# Mutants of a nanobody designed against a DNA helicase

The target was a DNA helicase, or possibly one domain of it. The site was a surface of helices and loops, mostly near the end of the chain, that mixed hydrophobic and acidic side chains.

Target sequence: MNDRETKAANAFKQRSLGRILIDFLETRRSGMSDSICLNRRGVQFWVEFKALEEWPKRASTCPMARCFEPGQIPFLRERIGWGGRGFVLAKIGTDWLLLNPMFDLFELNSRDLVEVASYAEGLDNIIQFLADLENK

Starting nanobody (VHH) sequence: QVQLVESGGGLVQAGGSLRLSCAASGFTVSDYFMAWYRQAPGKQRELVAAITSSGNTVYADFVKGRFTISRGNAKNTVYLQMNSLSVEDTAVYYCATYLRGRPYPGYSYWGQGTQVTVSS

This is the structural model for those sequences.
């Protein structure tokens, strides 16, 4: 993770203390997500962190067009395909978005990103959603 | 009131095609994210395809180019064209929309679903 992503990941960890167990993965193979998480209901999920300083100024710009290393989205999609859970947690400026990696996120403009986000109303709401995930 | 009504499901042989329709009322489909989900017995509900208010489309990996989402704005309807169907596509298909900024799932709108059954 770069410095901006590290700051976002640490903020998520601090705000989720006692509700979500988070292991940051320091040894990586290509594409592996930044963290594996567990909520108090026993639900395991993967989180890939992304951080951008600001929203792009042009409406047509795709904010996440260059955010993903090869294999990062395929890794999450494979876990989801086997019945697991995976998310991209993005901080853009001061906004937090919980994103479904099954969307081609790199092709979405700012409006589309907000539209497809599971949550875009702040970190506390995202943590509540993740903490409340249930086994199926 | 917001209402979504799916139609076009049925029994089809493997390799065949179906076109699902989702007629919307109470809102304009071009103004919102619209999606198709499916659920087979004993499985989780999963995204099939979506179209954003700007017209960008997204597809689940299992679609593999076989399905196309589109909308008829004059008819306030969203479509799912499904080609090259296989037994694994057997499921109830749901049309859905999400209001921006609302907690999931209590603010999602779903249709009643339409059954698609693919026989070998």
């Amino acid at each position: 993770m770069n410095d901006r992503e590290t700051k976002a990941a640490n903020a998520f960890k601090q705000r989720s203390l006692g509700r979500i167990l988070i292991d940051f993965l320091e040894t990586r193979r290509s594409g592996m997500s930044d963290s594996i998480c567990l909520n108090r209901r026993g639900v395991q999920f993967w989180v890939e962190f992304k951080a951008l300083e600001e929203w792009p100024k042009r409406a047509s710009t795709c904010p996440m067009a260059r955010c993903f290393e090869p294999g990062q989205i395929p890794f999450l999609r494979e876990r989801i395909g086997w019945g697991g859970r995976g998310f991209v947690l993005a901080k853009i400026g001061t906004d937090w978005l919980l994103l479904n990696p099954m969307f081609d996120l790199f092709e979405l403009n700012s409006r589309d990103l907000v539209e497809v986000a599971s949550y875009a109303e702040g970190l506390d709401n995202i943590i509540q959603f993740l903490a409340d995930l249930e086994n199926k | 009131q917001v209402q979504l009504v799916e139609s076009g499901g049925g029994l089809v042989q493997a390799g065949g095609s179906l076109r699902l329709s989702c007629a919307a009322s109470g809102f304009t489909v071009s103004d919102y994210f619209m999606a198709w989900y499916r659920q087979a017995p004993g499985k989780q509900r999963e995204l099939v395809a979506a179209i954003t208010s700007s017209g960008n489309t997204v597809y689940a990996d299992f679609v593999k180019g076989r399905f196309t989402i589109s909308r008829g704005n004059a008819k306030n309807t969203v479509y799912l064209q499904m080609n090259s169907l296989s037994v694994e596509d057997t499921a109830v298909y749901y049309c859905a929309t999400y209001l921006r900024g609302r907690p999931y799932p209590g603010y999602s709108y779903w249709g009643q679903g339409t059954q698609v059954t693919v026989s070998s």

All structures and binding outcomes were computed, so each is a prediction rather than a measurement. Residues are numbered sequentially along each chain, not by an antibody scheme.

In the starting model, binder Phe33, Leu47, Ala50 and Val58 surrounded target Phe103. In the binder's second binding loop, CDR2, Thr52, Ser54 and Asn56 hydrogen-bonded to target Asp112, and Ser53 to target Arg111 and Glu115. Each mutant was built from and compared with the reference, meaning the best design up to that point.

## CDR1 and CDR2 around target Phe103

Per the model, Phe33→Val in CDR1 moved binding downward from the starting design, which remained the reference. The phenylalanine had rested against target Phe103, Glu115 and Val116, whereas the mutant could not be placed reliably. In this setting, valine may have been too small to replace the ring.

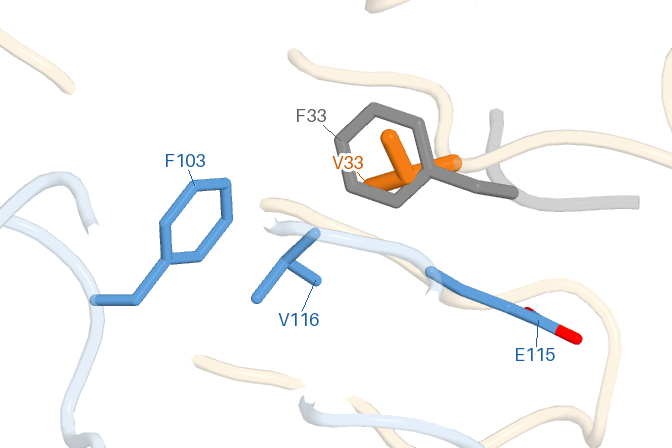
Phe33→Val beside target Phe103, Glu115 and Val116, with the old side chain gray, the new one orange and target residues blue. The close-ups each come from a single predicted structure, whose polar contacts are dashed; the description keeps to bonds found in a majority of the models.

Predicted binding after Asn56→Lys/Val58→Leu/Tyr104→Asp/Pro105→Ser improved, and this mutant became the reference. Binder position 56 traded its hydrogen bond to target Asp112 for a salt bridge with target Glu107 and packing against target Leu108. Lysine's long hydrocarbon stem and positive tip plausibly suited that pair, although no swap was tested alone. Binder Leu58 kept the contact with target Phe103, and the two CDR3 positions had no stable contact before or after.

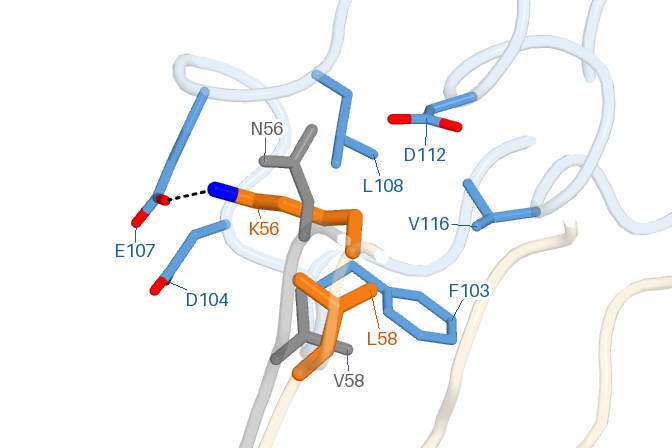
Asn56→Lys and Val58→Leu with target Phe103, Glu107, Leu108 and Asp112.

The Ala50→Ile/Leu58→Tyr/Tyr98→Phe/Tyr107→Val mutant was predicted to bind far more loosely than the reference and was dropped. It had no dependable binding geometry. Binder Ala50 and Leu58 had both touched target Phe103, which larger side chains may have crowded. In CDR3, Tyr98 had lain against target Ala117 and Ser118, while Tyr107 had met target Tyr119 and hydrogen-bonded to target Asn125, so either loop could have been responsible.

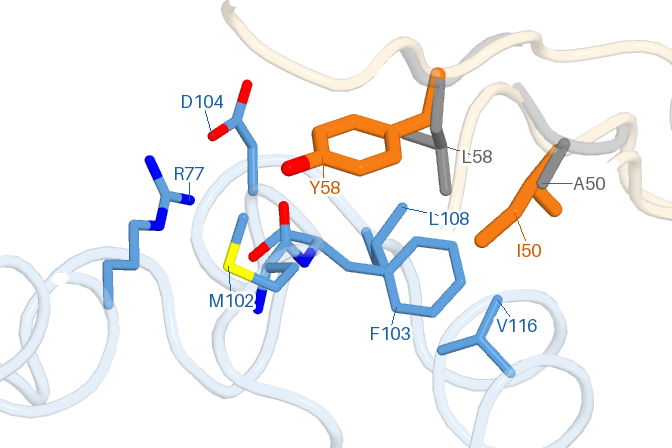
Leu58→Tyr and Ala50→Ile near target Phe103, Leu108 and Val116, with the two designs superimposed.

Lys56→Trp in the binder greatly weakened modelled binding, and lysine was retained. The mutant found no convincing placement. Tryptophan could not form the salt bridge to target Glu107, and its rigid ring may have fitted poorly beside target Leu108.

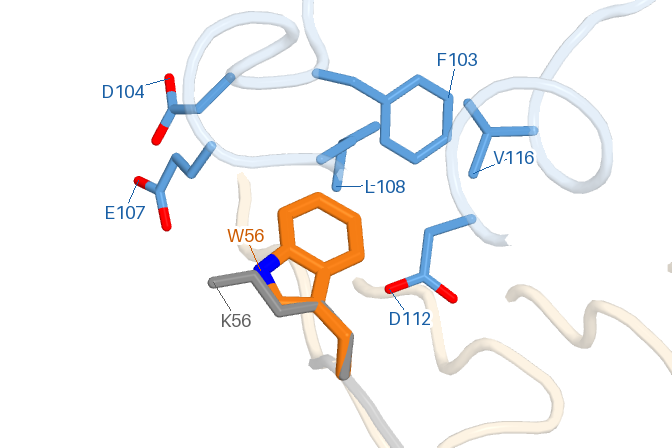
Lys56→Trp near target Glu107, Leu108 and Asp112, with the two designs superimposed.

## The binding loops along target residues 107 to 125

The Lys56→Arg/Tyr98→Gly/Tyr107→Phe mutant showed sharply reduced predicted binding and was set aside. Its position on the target was uncertain. Arginine preserved the charge that had paired with target Glu107, but glycine removed the ring beside target Ala117 and Ser118, and phenylalanine lacked the hydroxyl that may have bonded to target Asn125. These effects could not be separated.

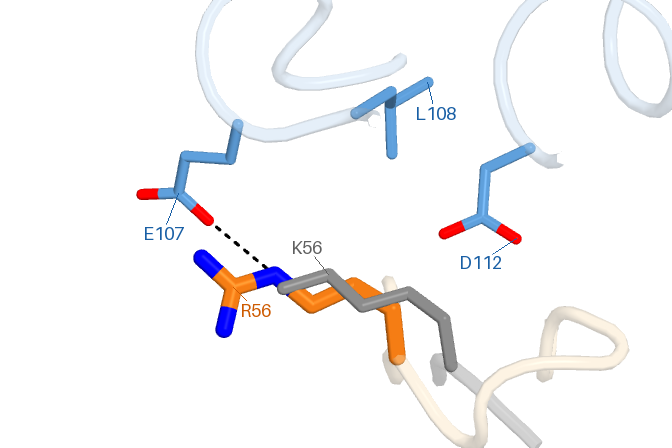
Lys56→Arg with target Glu107, Leu108 and Asp112.

Where Ser53→Asn/Lys56→Phe/Arg100→Lys was made, computed affinity fell steeply, and the reference stood. No reliable complex emerged. Phenylalanine removed the charge facing target Glu107, and asparagine may have disturbed serine's bonds to target Arg111 and Glu115. The hydrogen bonds from binder Arg100 to the backbone of target Ala117 and Ser118 may also have suffered.

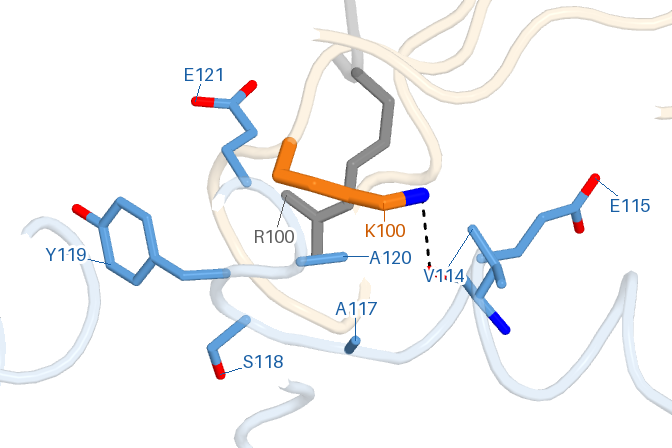
Arg100→Lys with target Ala117, Ser118 and Glu121.

Per the model, Phe33→Trp/Thr52→Leu/Ser53→Gly/Leu58→Pro moved binding far downward, so none of these swaps was kept. The bound arrangement was unresolved. Leucine and glycine stripped two hydroxyls from the loop facing target Arg111, Asp112 and Glu115. Beside target Phe103, tryptophan added bulk and proline may have distorted the binder's backbone.

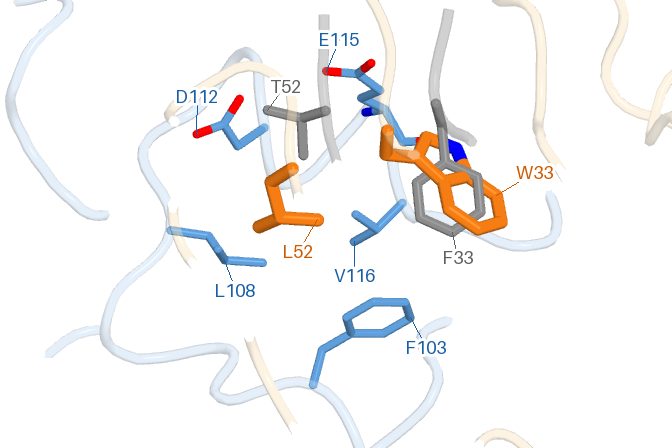
Thr52→Leu and Phe33→Trp with target Phe103, Asp112, Glu115 and Val116.

Predicted binding after Ser53→Pro/Arg100→Thr/Tyr107→Arg was much reduced, leaving the reference unchanged. All three original residues had made hydrogen bonds: serine to target Arg111 and Glu115, arginine to target Ala117 and Ser118, and tyrosine to target Asn125. Proline, with neither a hydroxyl nor a backbone NH, was one plausible cause, but there was no trustworthy pose to inspect.

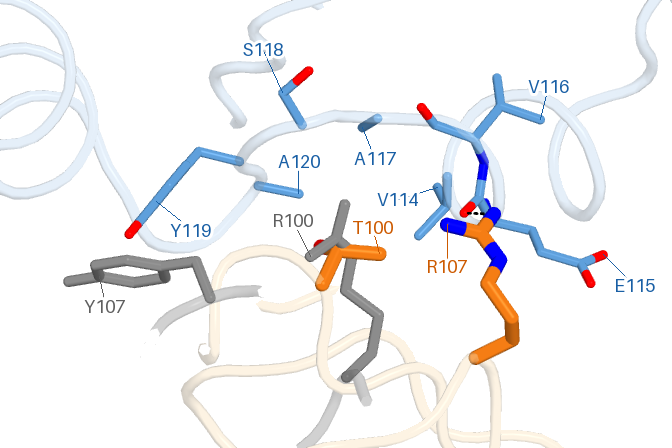
Arg100→Thr and Tyr107→Arg with target Ala117, Ser118 and Tyr119.

The Ser54→His/Lys56→Asn/Tyr107→Met mutant was expected to bind far more loosely than the reference and was discarded. It could not be positioned with confidence. Histidine may have been too large to replace serine at target Asp112, asparagine gave up the salt bridge to target Glu107, and methionine replaced the ring against target Tyr119.

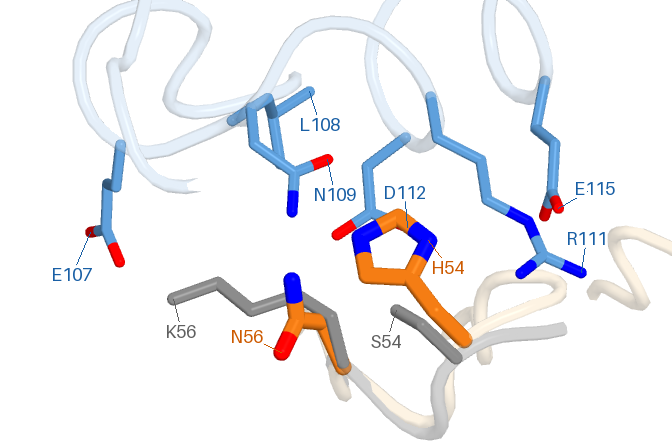
Lys56→Asn and Ser54→His near target Glu107, Leu108 and Asp112, with the two designs superimposed.

## The CDR2 flank, CDR1 and CDR3

Thr57→Ala in the binder strengthened predicted binding, giving a new reference. Neither residue at this CDR2 position made a lasting contact with the target, so the contacts did not explain the gain.

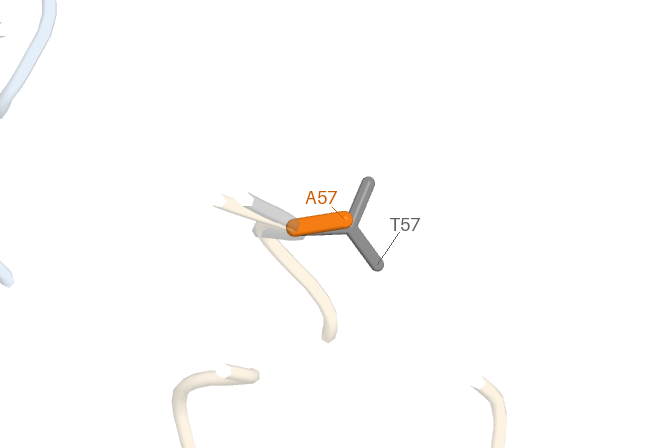
Thr57→Ala, with no target residue near enough to be drawn.

The Phe33→Val/Tyr98→Gly/Pro103→Leu mutant showed improved modelled binding and became the reference. Binder position 33 still touched target Glu115 but lost its backbone hydrogen bond there, along with its packing on target Phe103 and Val116. Binder Tyr98 had by then only grazed target Ser118, and glycine made no stable contact. Binder position 103 went from brushing target Tyr119 and Asn125 to brushing Ser118 and Tyr119.

The nanobody also shifted, bringing its Leu58, Asp61 and Phe62 against target Val116, Arg77 and Met102, respectively. These contacts may have outweighed the losses. Phe33→Val had fared worse alone, and Tyr98→Gly had been part of a far worse mutant, suggesting that their effects depended on the surrounding sequence.

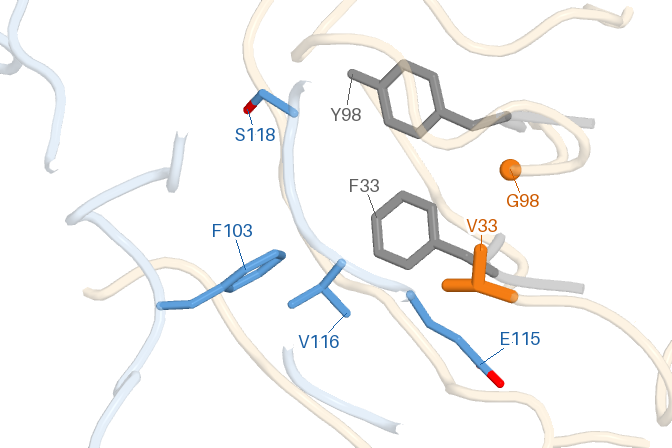
Phe33→Val and Tyr98→Gly with target Phe103, Glu115, Val116 and Ser118.

Where Arg100→Lys/Arg102→Tyr was made in CDR3, predicted affinity climbed, and both swaps were carried forward. Binder Lys100 formed a salt bridge with target Glu121, which arginine had scarcely reached. Binder Tyr102 replaced a residue with no steady partner, packing against target Glu115, Ala120 and Glu121 and hydrogen-bonding to the last. Binder Lys56 also gained contact with target Asp112. Offering one acidic residue both a positive charge and a hydrogen bond probably helped, though neither swap was isolated.

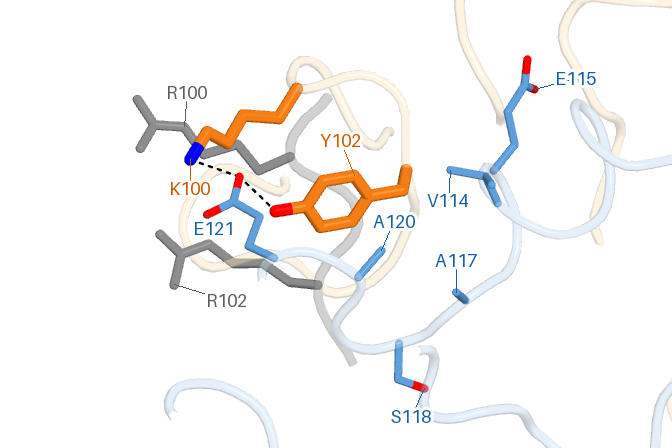
Arg102→Tyr and Arg100→Lys near target Glu115, Ala120 and Glu121, with the two designs superimposed.

## Packing and hydrogen bonds in CDR2 and CDR3

Per the model, Leu58→Ile/Tyr59→Ile moved binding downward, and the reference was kept. Binder Ile58 still met target Phe103 and Leu108 but no longer Val116, while binder position 59 lost its faint contact with target Met102 and Phe103. Isoleucine branches closer to the backbone than leucine and may have covered this hydrophobic patch less fully.

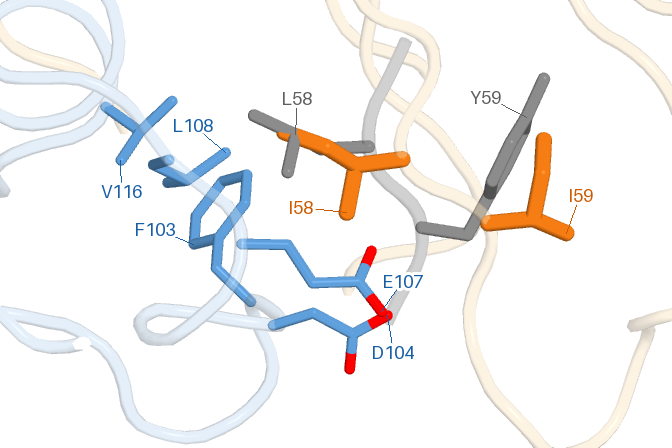
Leu58→Ile and Tyr59→Ile with target Phe103, Leu108 and Val116.

Computed binding after Ser53→Phe/Lys100→Tyr was greatly reduced, and the mutant was rejected. No credible pose was found. The swaps removed both the hydroxyl beside target Arg111 and Glu115 and the charge paired with target Glu121. Either loss, or the added aromatic bulk, could have accounted for the drop.

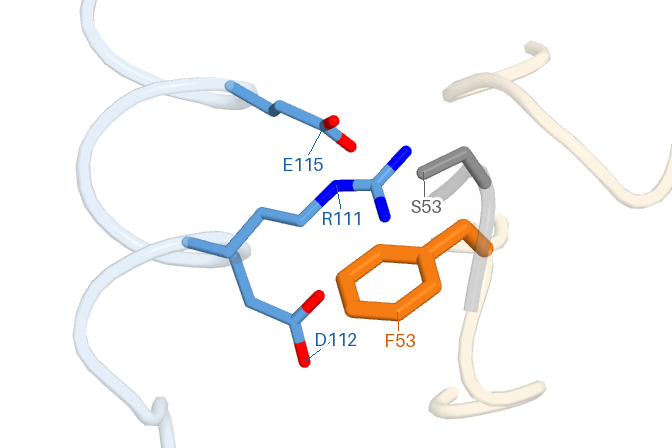
Ser53→Phe with target Arg111, Asp112 and Glu115.

The Leu103→Val/Asp104→Asn mutant was predicted to bind more loosely than the reference and was not adopted. Binder Leu103 had by now formed a backbone-to-backbone hydrogen bond with target Glu115, whereas valine only skimmed target Glu115, Ala117 and Ser118. Binder Asn104 packed more fully on target Tyr119 than aspartate had. However, binder Lys100 lost its salt bridge to target Glu121 and binder Lys56 its contact with target Asp112, suggesting a less favorable seating of the loops.

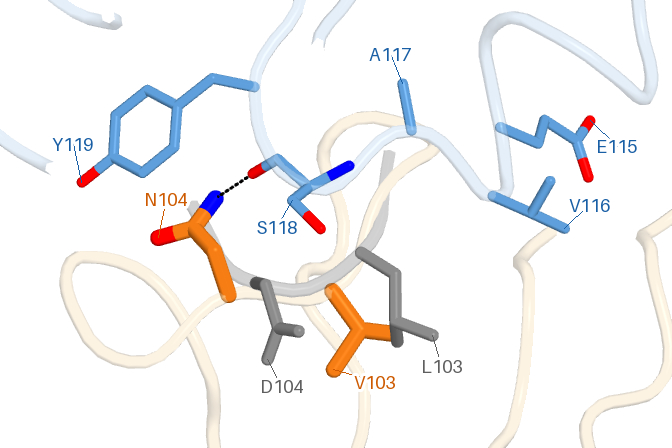
Asp104→Asn and Leu103→Val with target Glu115, Ala117, Ser118 and Tyr119.

## The interface as a whole

The best design was the reference established by Arg100→Lys/Arg102→Tyr, and its predicted binding was far better than that of the starting nanobody. It also carried Phe33→Val/Asn56→Lys/Thr57→Ala/Val58→Leu/Tyr98→Gly/Pro103→Leu/Tyr104→Asp/Pro105→Ser.

Final sequence: QVQLVESGGGLVQAGGSLRLSCAASGFTVSDYVMAWYRQAPGKQRELVAAITSSGKALYADFVKGRFTISRGNAKNTVYLQMNSLSVEDTAVYYCATGLKGYLDSGYSYWGQGTQVTVSS

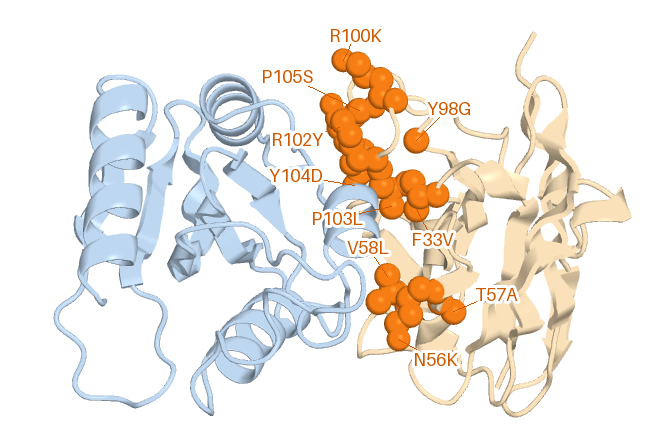
The whole final complex, with the target pale blue, the binder pale orange and side chains that differ from the start as orange spheres.

This interface was modelled with confidence and extended into the framework. Binder Gln44 hydrogen-bonded to target Arg85 and Glu134, and binder Asp61 and Lys64 formed salt bridges with target Arg77 and Asp104, respectively, although that lysine also lay near the like-charged Arg77.

The predictions favored leucines at binder positions 47 and 58 against target Phe103, with small hydroxyl residues at binder positions 52 to 54 facing target Arg111, Asp112 and Glu115. They also favored lysines at binder positions 56 and 100 for target Glu107 and Glu121, a tyrosine at binder position 102, and a backbone bond from binder Leu103 to target Glu115.

They disfavored tryptophan at binder position 56. Every mutant that replaced binder Ser53, Lys56, Leu58 or Tyr107 was also predicted to bind worse, though nearly all carried several swaps. Overall, the models argued against trading the small polar residues of CDR2, or the salt-bridging lysines, for bulky hydrophobic side chains.